Mutations in a nanobody designed against a DUF985 domain-containing protein

The target is a DUF985 domain-containing protein from Basidiomycota.

Target sequence: MTTSPDYMSYTIPNSVLIKQLKMIQHTEGGFFAETDRQEEQVPSPWAVGKAMRPLATSIYYLLTPDEPSGVFHMNKSATMHVLHQGRAEYTLITPGTPPKVERKVMGPNIHAGEVLQLLVPTGVWKMSRLLPKDREAAASQEDGKECYGCLITEVVFPGFVWQDHAFLTPSGFFELFRDHDSPEARELIKHVKNE

Starting nanobody, numbered sequentially along the chain: QVQLQESGGGLVQAGGSLRLSCAASGRTGILFEMGWFRQAPGKEREFVAAVFVNDGSTYNADSVKGRFTISRDNAKNTVSLQMNSLKPEDTAVYYCAADLFPTADPNEMDYWGQGTQVTVSS

Structure prediction before any mutation:
Amino acid sequence: MTTSPDYMSYTIPNSVLIKQLKMIQHTEGGFFAETDRQEEQVPSPWAVGKAMRPLATSIYYLLTPDEPSGVFHMNKSATMHVLHQGRAEYTLITPGTPPKVERKVMGPNIHAGEVLQLLVPTGVWKMSRLLPKDREAAASQEDGKECYGCLITEVVFPGFVWQDHAFLTPSGFFELFRDHDSPEARELIKHVKNE
Amino acid sequence: QVQLQESGGGLVQAGGSLRLSCAASGRTGILFEMGWFRQAPGKEREFVAAVFVNDGSTYNADSVKGRFTISRDNAKNTVSLQMNSLKPEDTAVYYCAADLFPTADPNEMDYWGQGTQVTVSS
């Protein structure tokens, strides 16, 4: 077996990331740390009444084998996701008739079509997870919890406030897919936050 | 699939109070936010106040802060606007609006009521 190229290596262990970047558990799943919150305020083009928001905010976000999956949520502001290491699958749902479902892998293997950046527009539902095969690989190795994951930066512009955020609910999911029942829709409900 | 019905408008003297109410019916369990807008003759429609369904937080336009209070009855998907210390410049048609999901144009709410007239006499 040959070694993988360095750009595909999971270089920094998860415990080091959590400690050194001062990350804490996130209500959506995974770990996060806010890295910037601009003092300048701007009227948001996306918020009701053009409510004032920070110019931008940013966080680190980390999925680990112990915290391998988020749940569907959205933000009225746009979010740019930038990969630092590892990989994760993002599922995006754009409302419509029918709703548009996209899957993209953020990861270092650009030759296989993985992406290093992912822009999620206003009002798009998103969730991320470690790939099942990576979770299996992590479980089969002694130090797997340290060597598998996905570290990104998220930049939210205009900056993050809770008023712009929502978790997808079961009733919201039903309304989103009401006339478009499918095996895909039935699989996606598993990633909707209960309550 | 959501219908909004305003009530509570009318004529009131300056300094007085009114309470508007908006009842939502239909597939209301998926509402993201509800709010009030107003439009005076010859002017653009302007935002007044909103409440977010997920956490109950509220936001008021600067022109009505301290005078208007929006509230929501969780059980009935009913939103009220308590309007105190009314001024002649508050005269407008008040519209209830609701948003199911954010759209590509978030300045357009998904559903609108027909409006209720509020007239404040000097």
């Amino acid at each position: 077996m040959t070694t993988s190229p360095d750009y595909m290596s999971y270089t920094i262990p998860n415990s080091v990331l959590i400690k050194q970047l001062k990350m804490i558990q996130h209500t959506e799943g995974g770990f996060f740390a806010e890295t910037d919150r601009q003092e300048e305020q701007v009227p948001s083009p996306w918020a009701v009444g053009k409510a004032m928001r920070p110019l931008a905010t940013s966080i680190y976000y980390l999925l680990t084998p112990d915290e391998p999956s988020g749940v569907f949520h959205m933000n009225k502001s746009a979010t740019m996701h930038v990969l630092h290491q590892g990989r994760a699958e993002y599922t995006l749902i754009t409302p419509g008739t029918p709703p548009k479902v996209e899957r993209k892998v953020m990861g270092p293997n650009i030759h296989a079509g993985e992406v290093l950046q992912l822009l999620v527009p206003t009002g798009v539902w998103k969730m991320s997870r470690l790939l099942p095969k990576d979770r299996e690989a992590a479980a089969s190795q002694e130090d797997g919890k340290e060597c598998y994951g996905c570290l990104i930066t998220e930049v939210v512009f205009p900056g993050f406030v809770w008023q712009d955020h929502a978790f997808l609910t079961p009733s919201g999911f039903f309304e989103l897919f009401r006339d478009h029942d499918s095996p895909e829709a039935r699989e996606l409900i598993k990633h909707v936050k209960n309550e | 699939q959501v219908q909004l019905q305003e009530s509570g408008g009318g004529l009131v003297q300056a300094g007085g109070s009114l309470r508007l109410s908006c009842a939502a019916s239909g597939r209301t369990g998926i509402l993201f936010e509800m709010g009030w807008f107003r439009q005076a003759p010859g002017k653009e429609r302007e935002f007044v106040a909103a409440v977010f369904v997920n956490d109950g937080s509220t936001y008021n336009a600067d022109s009505v802060k301290g005078r208007f209070t929006i509230s929501r009855d969780n059980a009935k998907n009913t939103v009220s606007l308590q309007m105190n210390s009314l001024k002649p410049e508050d005269t407008a048609v008040y519209y209830c609006a609701a948003d199911l999901f954010p759209t590509a144009d978030p300045n357009e709410m998904d559903y609108w009521g027909q409006g209720t007239q509020v007239t404040v006499s000097s």

Every structure and binding outcome described here is a computational prediction, not a measurement.

(1) With binder Ile30 to Ser, in CDR1, predicted affinity is about level with the start. Neither the starting design nor the mutant can be placed reliably on the target, so there are no contacts to interpret. The starting design remains the running best.

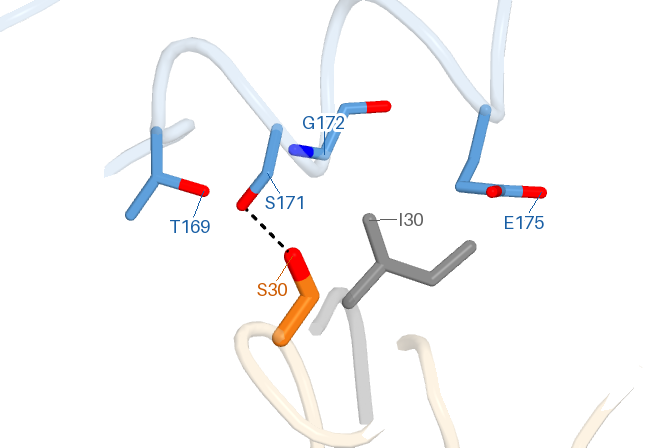
Ile30 to Ser, with the old side chain in gray, the new one in orange, and target Thr169, Ser171, Gly172 and Glu175 in blue. Throughout, dashed lines are the polar contacts of just the one model drawn; a bond that most other predictions lack is treated as absent in the text.

(2) Benchmarked against the running best, the CDR1 mutant Glu33 to His ranks lower for predicted binding. An acid gives way to a mostly neutral ring, but the placement is still uncertain and offers no structural explanation. Glu33 stays.

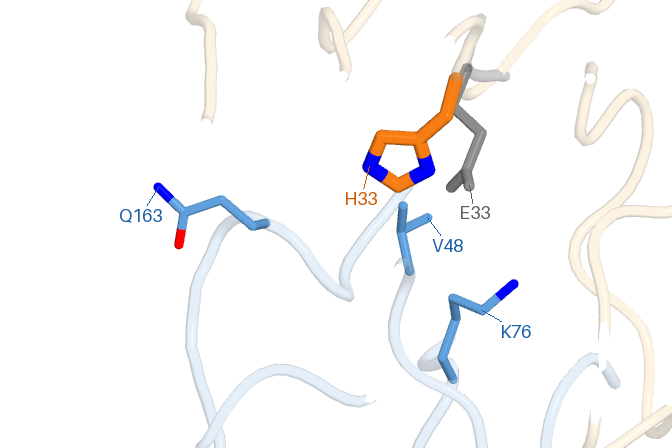
Glu33 to His, with target Val48, Lys76 and Gln163.

(3) Ile30 to Glu, Ala50 to Asn and Phe101 to Tyr together bring a predicted loss in complex formation. Each of the three CDRs receives a more polar side chain. Without a dependable model of the complex, the loss cannot be traced to any of them, and none is kept.

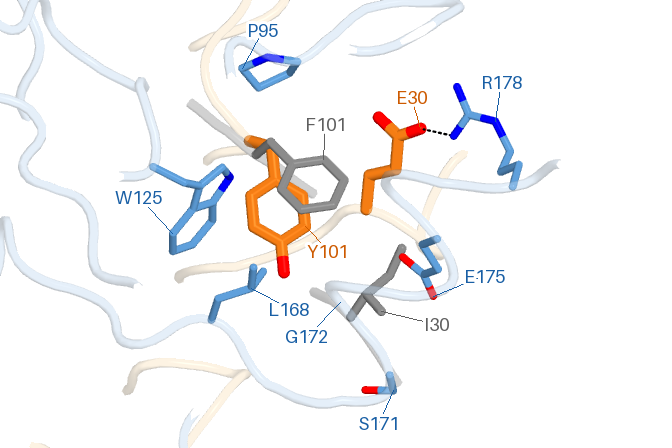
Phe101 to Tyr and Ile30 to Glu, with target residues including Pro95, Trp125, Leu168 and Glu175.

(4) With Glu33 to Asp, predicted affinity goes sharply up. The nanobody now adopts a well-defined position, in which its Asp33 lies against target Val48 and forms a salt bridge with target Lys76. Asp keeps the negative charge but is one methylene shorter, which suggests that the reach of the acid matters beside this lysine. This mutant becomes the running best.

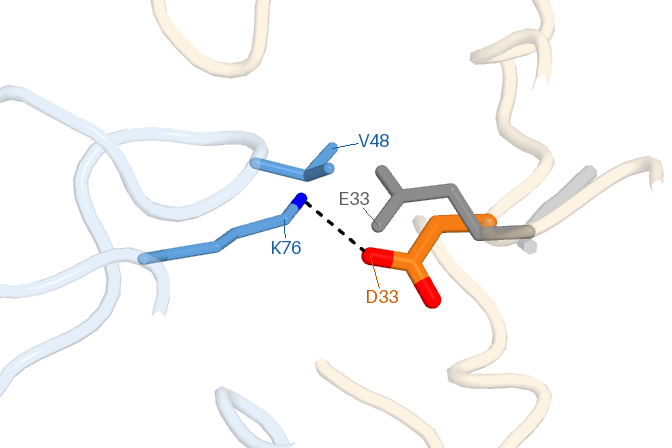
Glu33 to Asp, with target Val48 and Lys76.

(5) Set against the running best, the CDR3 mutant Phe101 to Leu ranks about equally for predicted binding. The phenyl ring rests on target Trp125, Ala166, Leu168 and Gly172, whereas the leucine meets target Pro95. Binder Asp55 also gains a hydrogen bond to target Gln163. The new contacts may offset those surrendered, allowing either hydrophobic side chain to serve. Phe101 is retained.

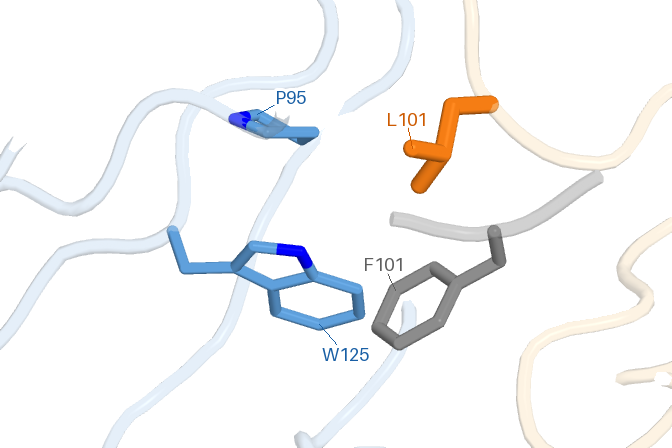
Phe101 to Leu, with the earlier binder laid onto the new pose, beside target Pro95 and Trp125.

(6) For Val53 to Trp, in CDR2, the predicted effect on complex formation is a gain. Neither side chain makes a lasting contact with the target, so direct packing does not explain it. Elsewhere, binder Arg27 no longer sits close to target Arg178, and relief of repulsion between these positive charges may contribute. Trp53 is carried forward with Asp33.

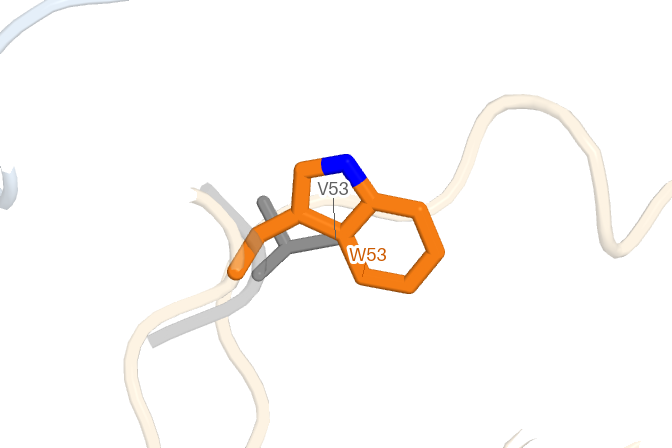
Val53 to Trp, with no target residue near enough to be drawn.

(7) With Asp33 to Glu, predicted affinity goes sharply down. The salt bridge to target Lys76 survives, but neither residue 33 nor binder Ala50 still rests on target Val48, and binder Asp55 loses its contact with target Gln163. The longer acid apparently reaches the lysine at the expense of the surrounding fit, in agreement with mutant 4. Asp33 stays.

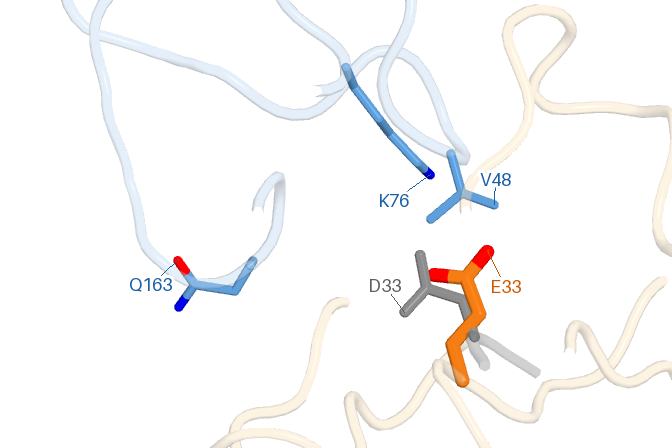
Asp33 to Glu, with target Val48, Lys76 and Gln163.

(8) Compared with the running best, the mutant combining Ile30 to Tyr, Phe32 to Tyr and Leu100 to Arg ranks higher for predicted binding. In CDR1, Ile30 only grazes target Ser171, Gly172 and Glu175, while Tyr30 settles against Glu175 in that helix. Binder Phe32 contacts target Ala166; Tyr32 adds target Met74 and Lys76 and a hydrogen bond to the backbone of target His165, presumably through its hydroxyl. In CDR3, neither Leu100 nor Arg100 engages the target consistently, though neighboring Phe101 picks up target Leu168. Tyr32 is a plausible contributor, but this mutant cannot separate the three mutations. All join the running best.

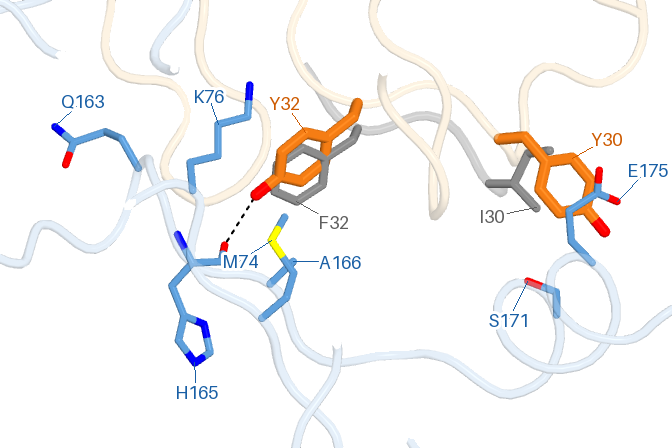
Phe32 to Tyr and Ile30 to Tyr, with target residues including Met74, Lys76, His165, Ala166 and Glu175.

(9) Met109 to Ile, in CDR3, brings a large predicted loss in complex formation. The methionine lies against target Val48, and with isoleucine the nanobody no longer has a reliable placement. Both are hydrophobic, so the flexible, unbranched chain may fit or support the loop in a way that a branched one cannot. Met109 is kept.

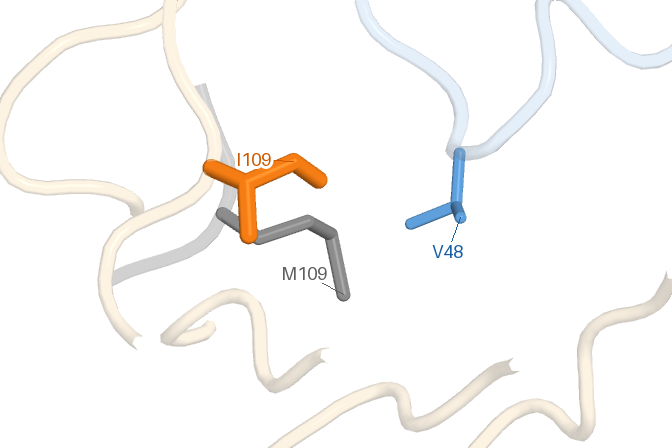
Met109 to Ile, with target Val48.

(10) With Phe52 to Tyr, Asp105 to Asn and Asp110 to Asn, predicted affinity falls steeply. In CDR2, Tyr52 preserves the contact with target Gln163 and adds a hydrogen bond to the backbone of target Val48. The two CDR3 positions lose their charges but have no persistent target contact before or after. Binder Arg100 gains a salt bridge with target Glu175, while binder Tyr32 loses target Met74, Lys76 and the bond to His165. That disruption may outweigh the new polar contacts, although no single mutation can be blamed. All three are dropped.

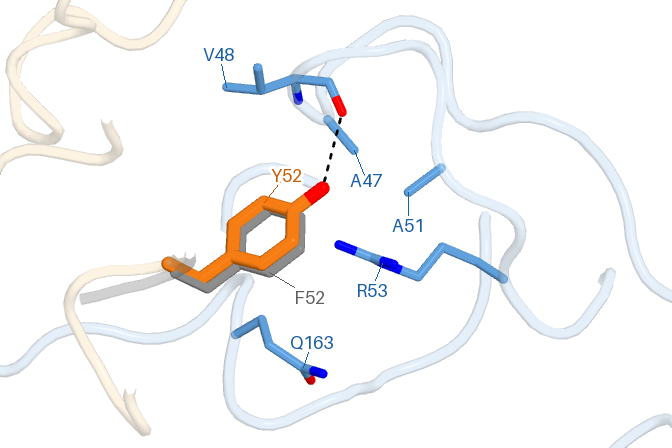
Phe52 to Tyr, with target residues including Val48, Arg53 and Gln163.

(11) Benchmarked against the running best, the CDR3 mutant Asp99 to Thr ranks far lower for predicted binding. Asp99 forms a salt bridge with target Lys76, as binder Asp33 does, whereas the neutral threonine finds no stable partner. The nanobody shifts: its Pro102 now meets that lysine, its Tyr32 leaves it, and its Phe101 loses target Leu168 and Gly172. The paired acids thus appear to help position the whole interface. Asp99 stays.

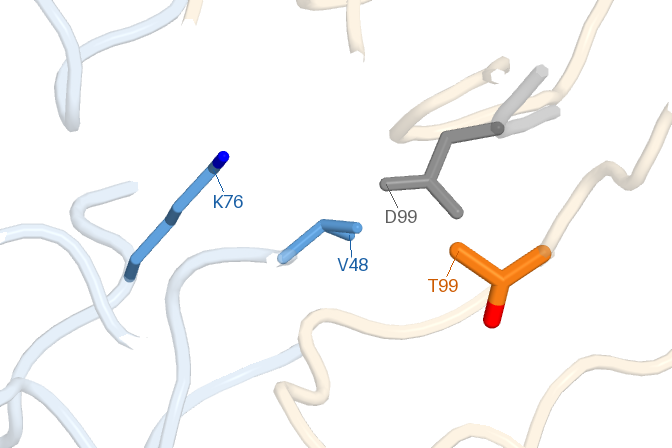
Asp99 to Thr, with target Val48 and Lys76.

(12) For Tyr30 to Ser, the predicted consequence for complex formation is a large loss. Where the ring leans on target Glu175, serine merely brushes it and nearby Ser171 and Gly172. Binder Tyr32 loses target Met74 and Lys76, and binder Phe101 loses target Leu168, although binder Arg100 pairs with Glu175. A small polar residue may leave CDR1 poorly supported. Serine makes little difference in mutant 1, perhaps because that design has no settled interface to disturb. Tyr30 is retained.

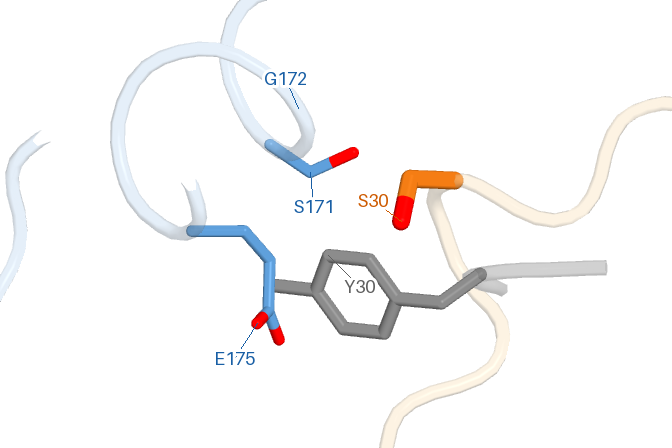
Tyr30 to Ser, with target Ser171, Gly172 and Glu175.

(13) With Tyr30 to Ile, Phe52 to Tyr and Phe101 to Glu, predicted affinity is down by a wide margin. Ile30 still contacts target Glu175, and Tyr52 again bonds to the backbone of target Val48 while keeping Gln163. Phe101 covers target Trp125, Leu168, Thr169 and Gly172, but Glu101 only skims target Pro95. Binder Pro102 also exchanges target Glu175 and Leu176 for Met74. A charge probably suits this largely nonpolar patch poorly, though Glu101 is not tested alone and Tyr52 also occurs in mutant 10. The running best is unchanged.

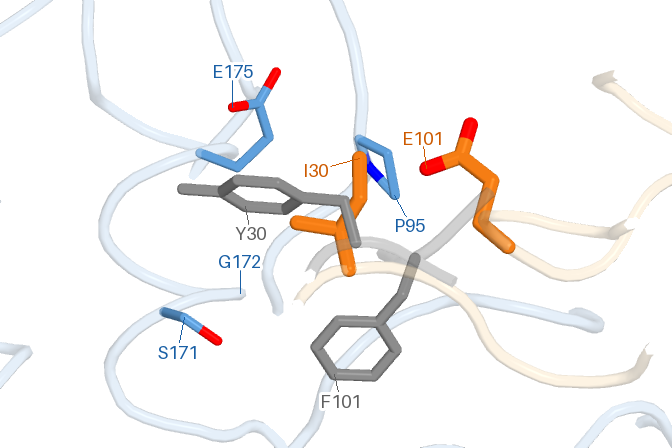
Phe101 to Glu and Tyr30 to Ile, with the earlier binder laid onto the new pose, beside target Pro95, Ser171, Gly172 and Glu175.

(14) Relative to the running best, the Tyr32 to Thr mutant ranks far lower for predicted binding. Threonine keeps none of the tyrosine's contacts with target Met74, Lys76, Ala166 or the His165 backbone, probably because it is too short to span them. Binder Phe101 loses target Leu168, and the salt bridge from binder Arg100 to target Glu175 again appears without rescuing the design. Tyr32 stays.

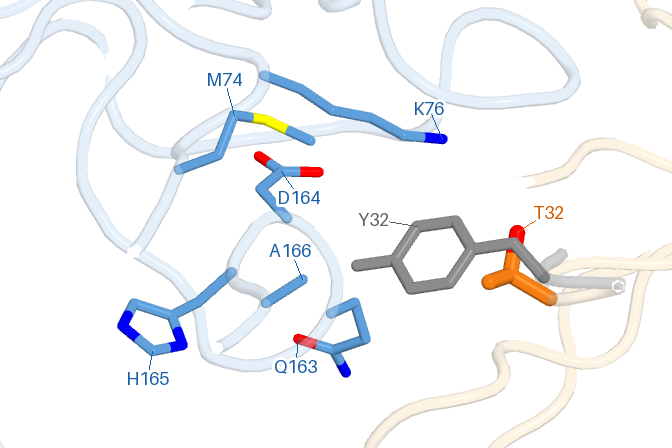
Tyr32 to Thr, with target residues including Met74, Lys76, His165 and Ala166.

(15) Asp55 to Lys, in CDR2, brings a large predicted loss in complex formation. The aspartate sits against target Gln163, while the longer, oppositely charged lysine lies on adjacent Trp162. Farther away, binder Tyr32 loses its hydrogen bond to target His165, and binder Phe101 loses target Leu168 and Gly172. The change seems to unsettle the other loops, though length and charge cannot be told apart as causes. Asp55 is kept.

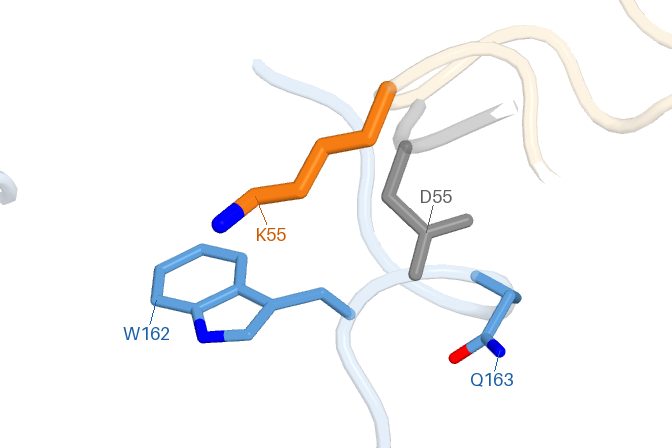
Asp55 to Lys, with target Trp162 and Gln163.

(16) With Tyr30 to Val, predicted affinity is essentially flat. Valine makes no sustained target contact, so the tyrosine's packing against target Glu175 appears dispensable. Direct contacts therefore do not explain the contrast with serine in mutant 12; some hydrophobic bulk may instead help CDR1 hold its shape. The running best keeps Tyr30.

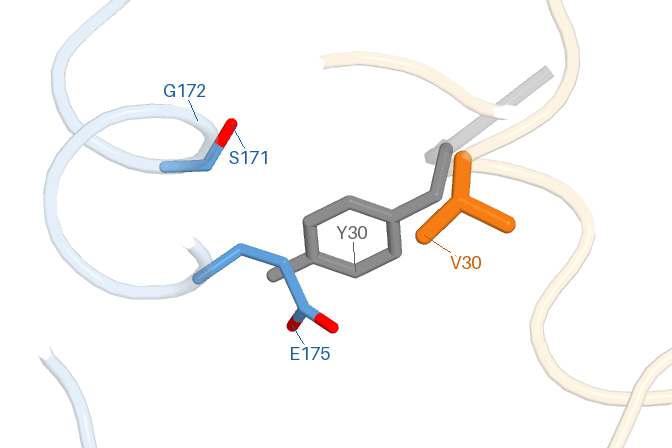
Tyr30 to Val, with target Ser171, Gly172 and Glu175.

(17) Set against the running best, the mutant combining Ser57 to Asn, Tyr59 to Ser and Pro102 to Tyr ranks far lower for predicted binding. Before the change, CDR2 residue Ser57 hydrogen-bonds to target Gln163, and binder Tyr59 covers target Gly49 and Ala51. In CDR3, Pro102 nestles among target Trp125, Leu168, Gly172, Glu175 and Leu176, with its backbone hydrogen-bonded to Trp125. The mutant cannot be placed with confidence. Tyrosine may be too large for the proline's niche, but either CDR2 mutation could also be responsible. None is adopted.

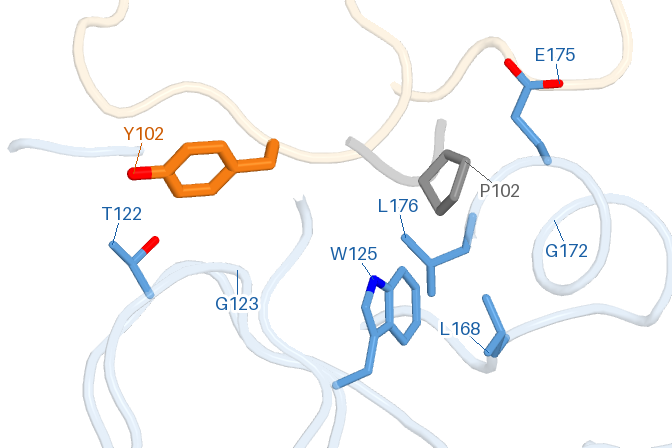
Pro102 to Tyr, with the mutant laid onto the earlier design's pose, among target residues including Trp125, Leu168, Gly172, Glu175 and Leu176.

The best design overall is mutant 8, which differs from the start by Ile30 to Tyr, Phe32 to Tyr, Glu33 to Asp, Val53 to Trp and Leu100 to Arg. Its predicted binding is far better than that of the start, and its interface is modelled with moderate confidence.

Final sequence: QVQLQESGGGLVQAGGSLRLSCAASGRTGYLYDMGWFRQAPGKEREFVAAVFWNDGSTYNADSVKGRFTISRDNAKNTVSLQMNSLKPEDTAVYYCAADRFPTADPNEMDYWGQGTQVTVSS

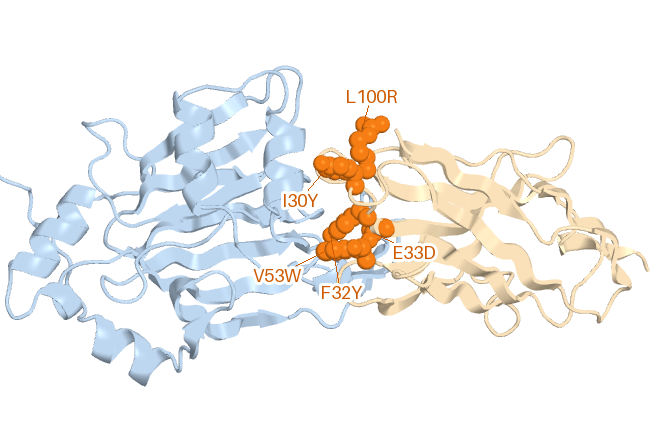
The final complex, with the target in pale blue, the binder in pale orange and the side chains that differ from the start as orange spheres.

The predictions favor a binder that surrounds target Lys76 with two short acids, Asp33 and Asp99, and with Tyr32, which also reaches the backbone of target His165. They favor nonpolar residues at the patch around target Trp125 and Leu168, where binder Phe101 and Pro102 sit, although Leu at 101 does about as well through different contacts. Met is preferred to Ile at binder position 109, beside target Val48, and Asp to Lys at 55, beside target Gln163. Binder position 30 accepts Tyr or Val, and Trp53 helps without a steady contact of its own. Binder Phe52, Ser57, Tyr59 and Pro102 are reasonable to preserve, though none is tested alone.

The predictions disfavor lengthening the acid at binder position 33, neutralizing the one at 99, and placing small polar residues at 30 or 32; less certainly, they disfavor an acid at 101. An added salt bridge or hydrogen bond elsewhere is not expected to make up for disturbed packing around binder Tyr32 and Phe101.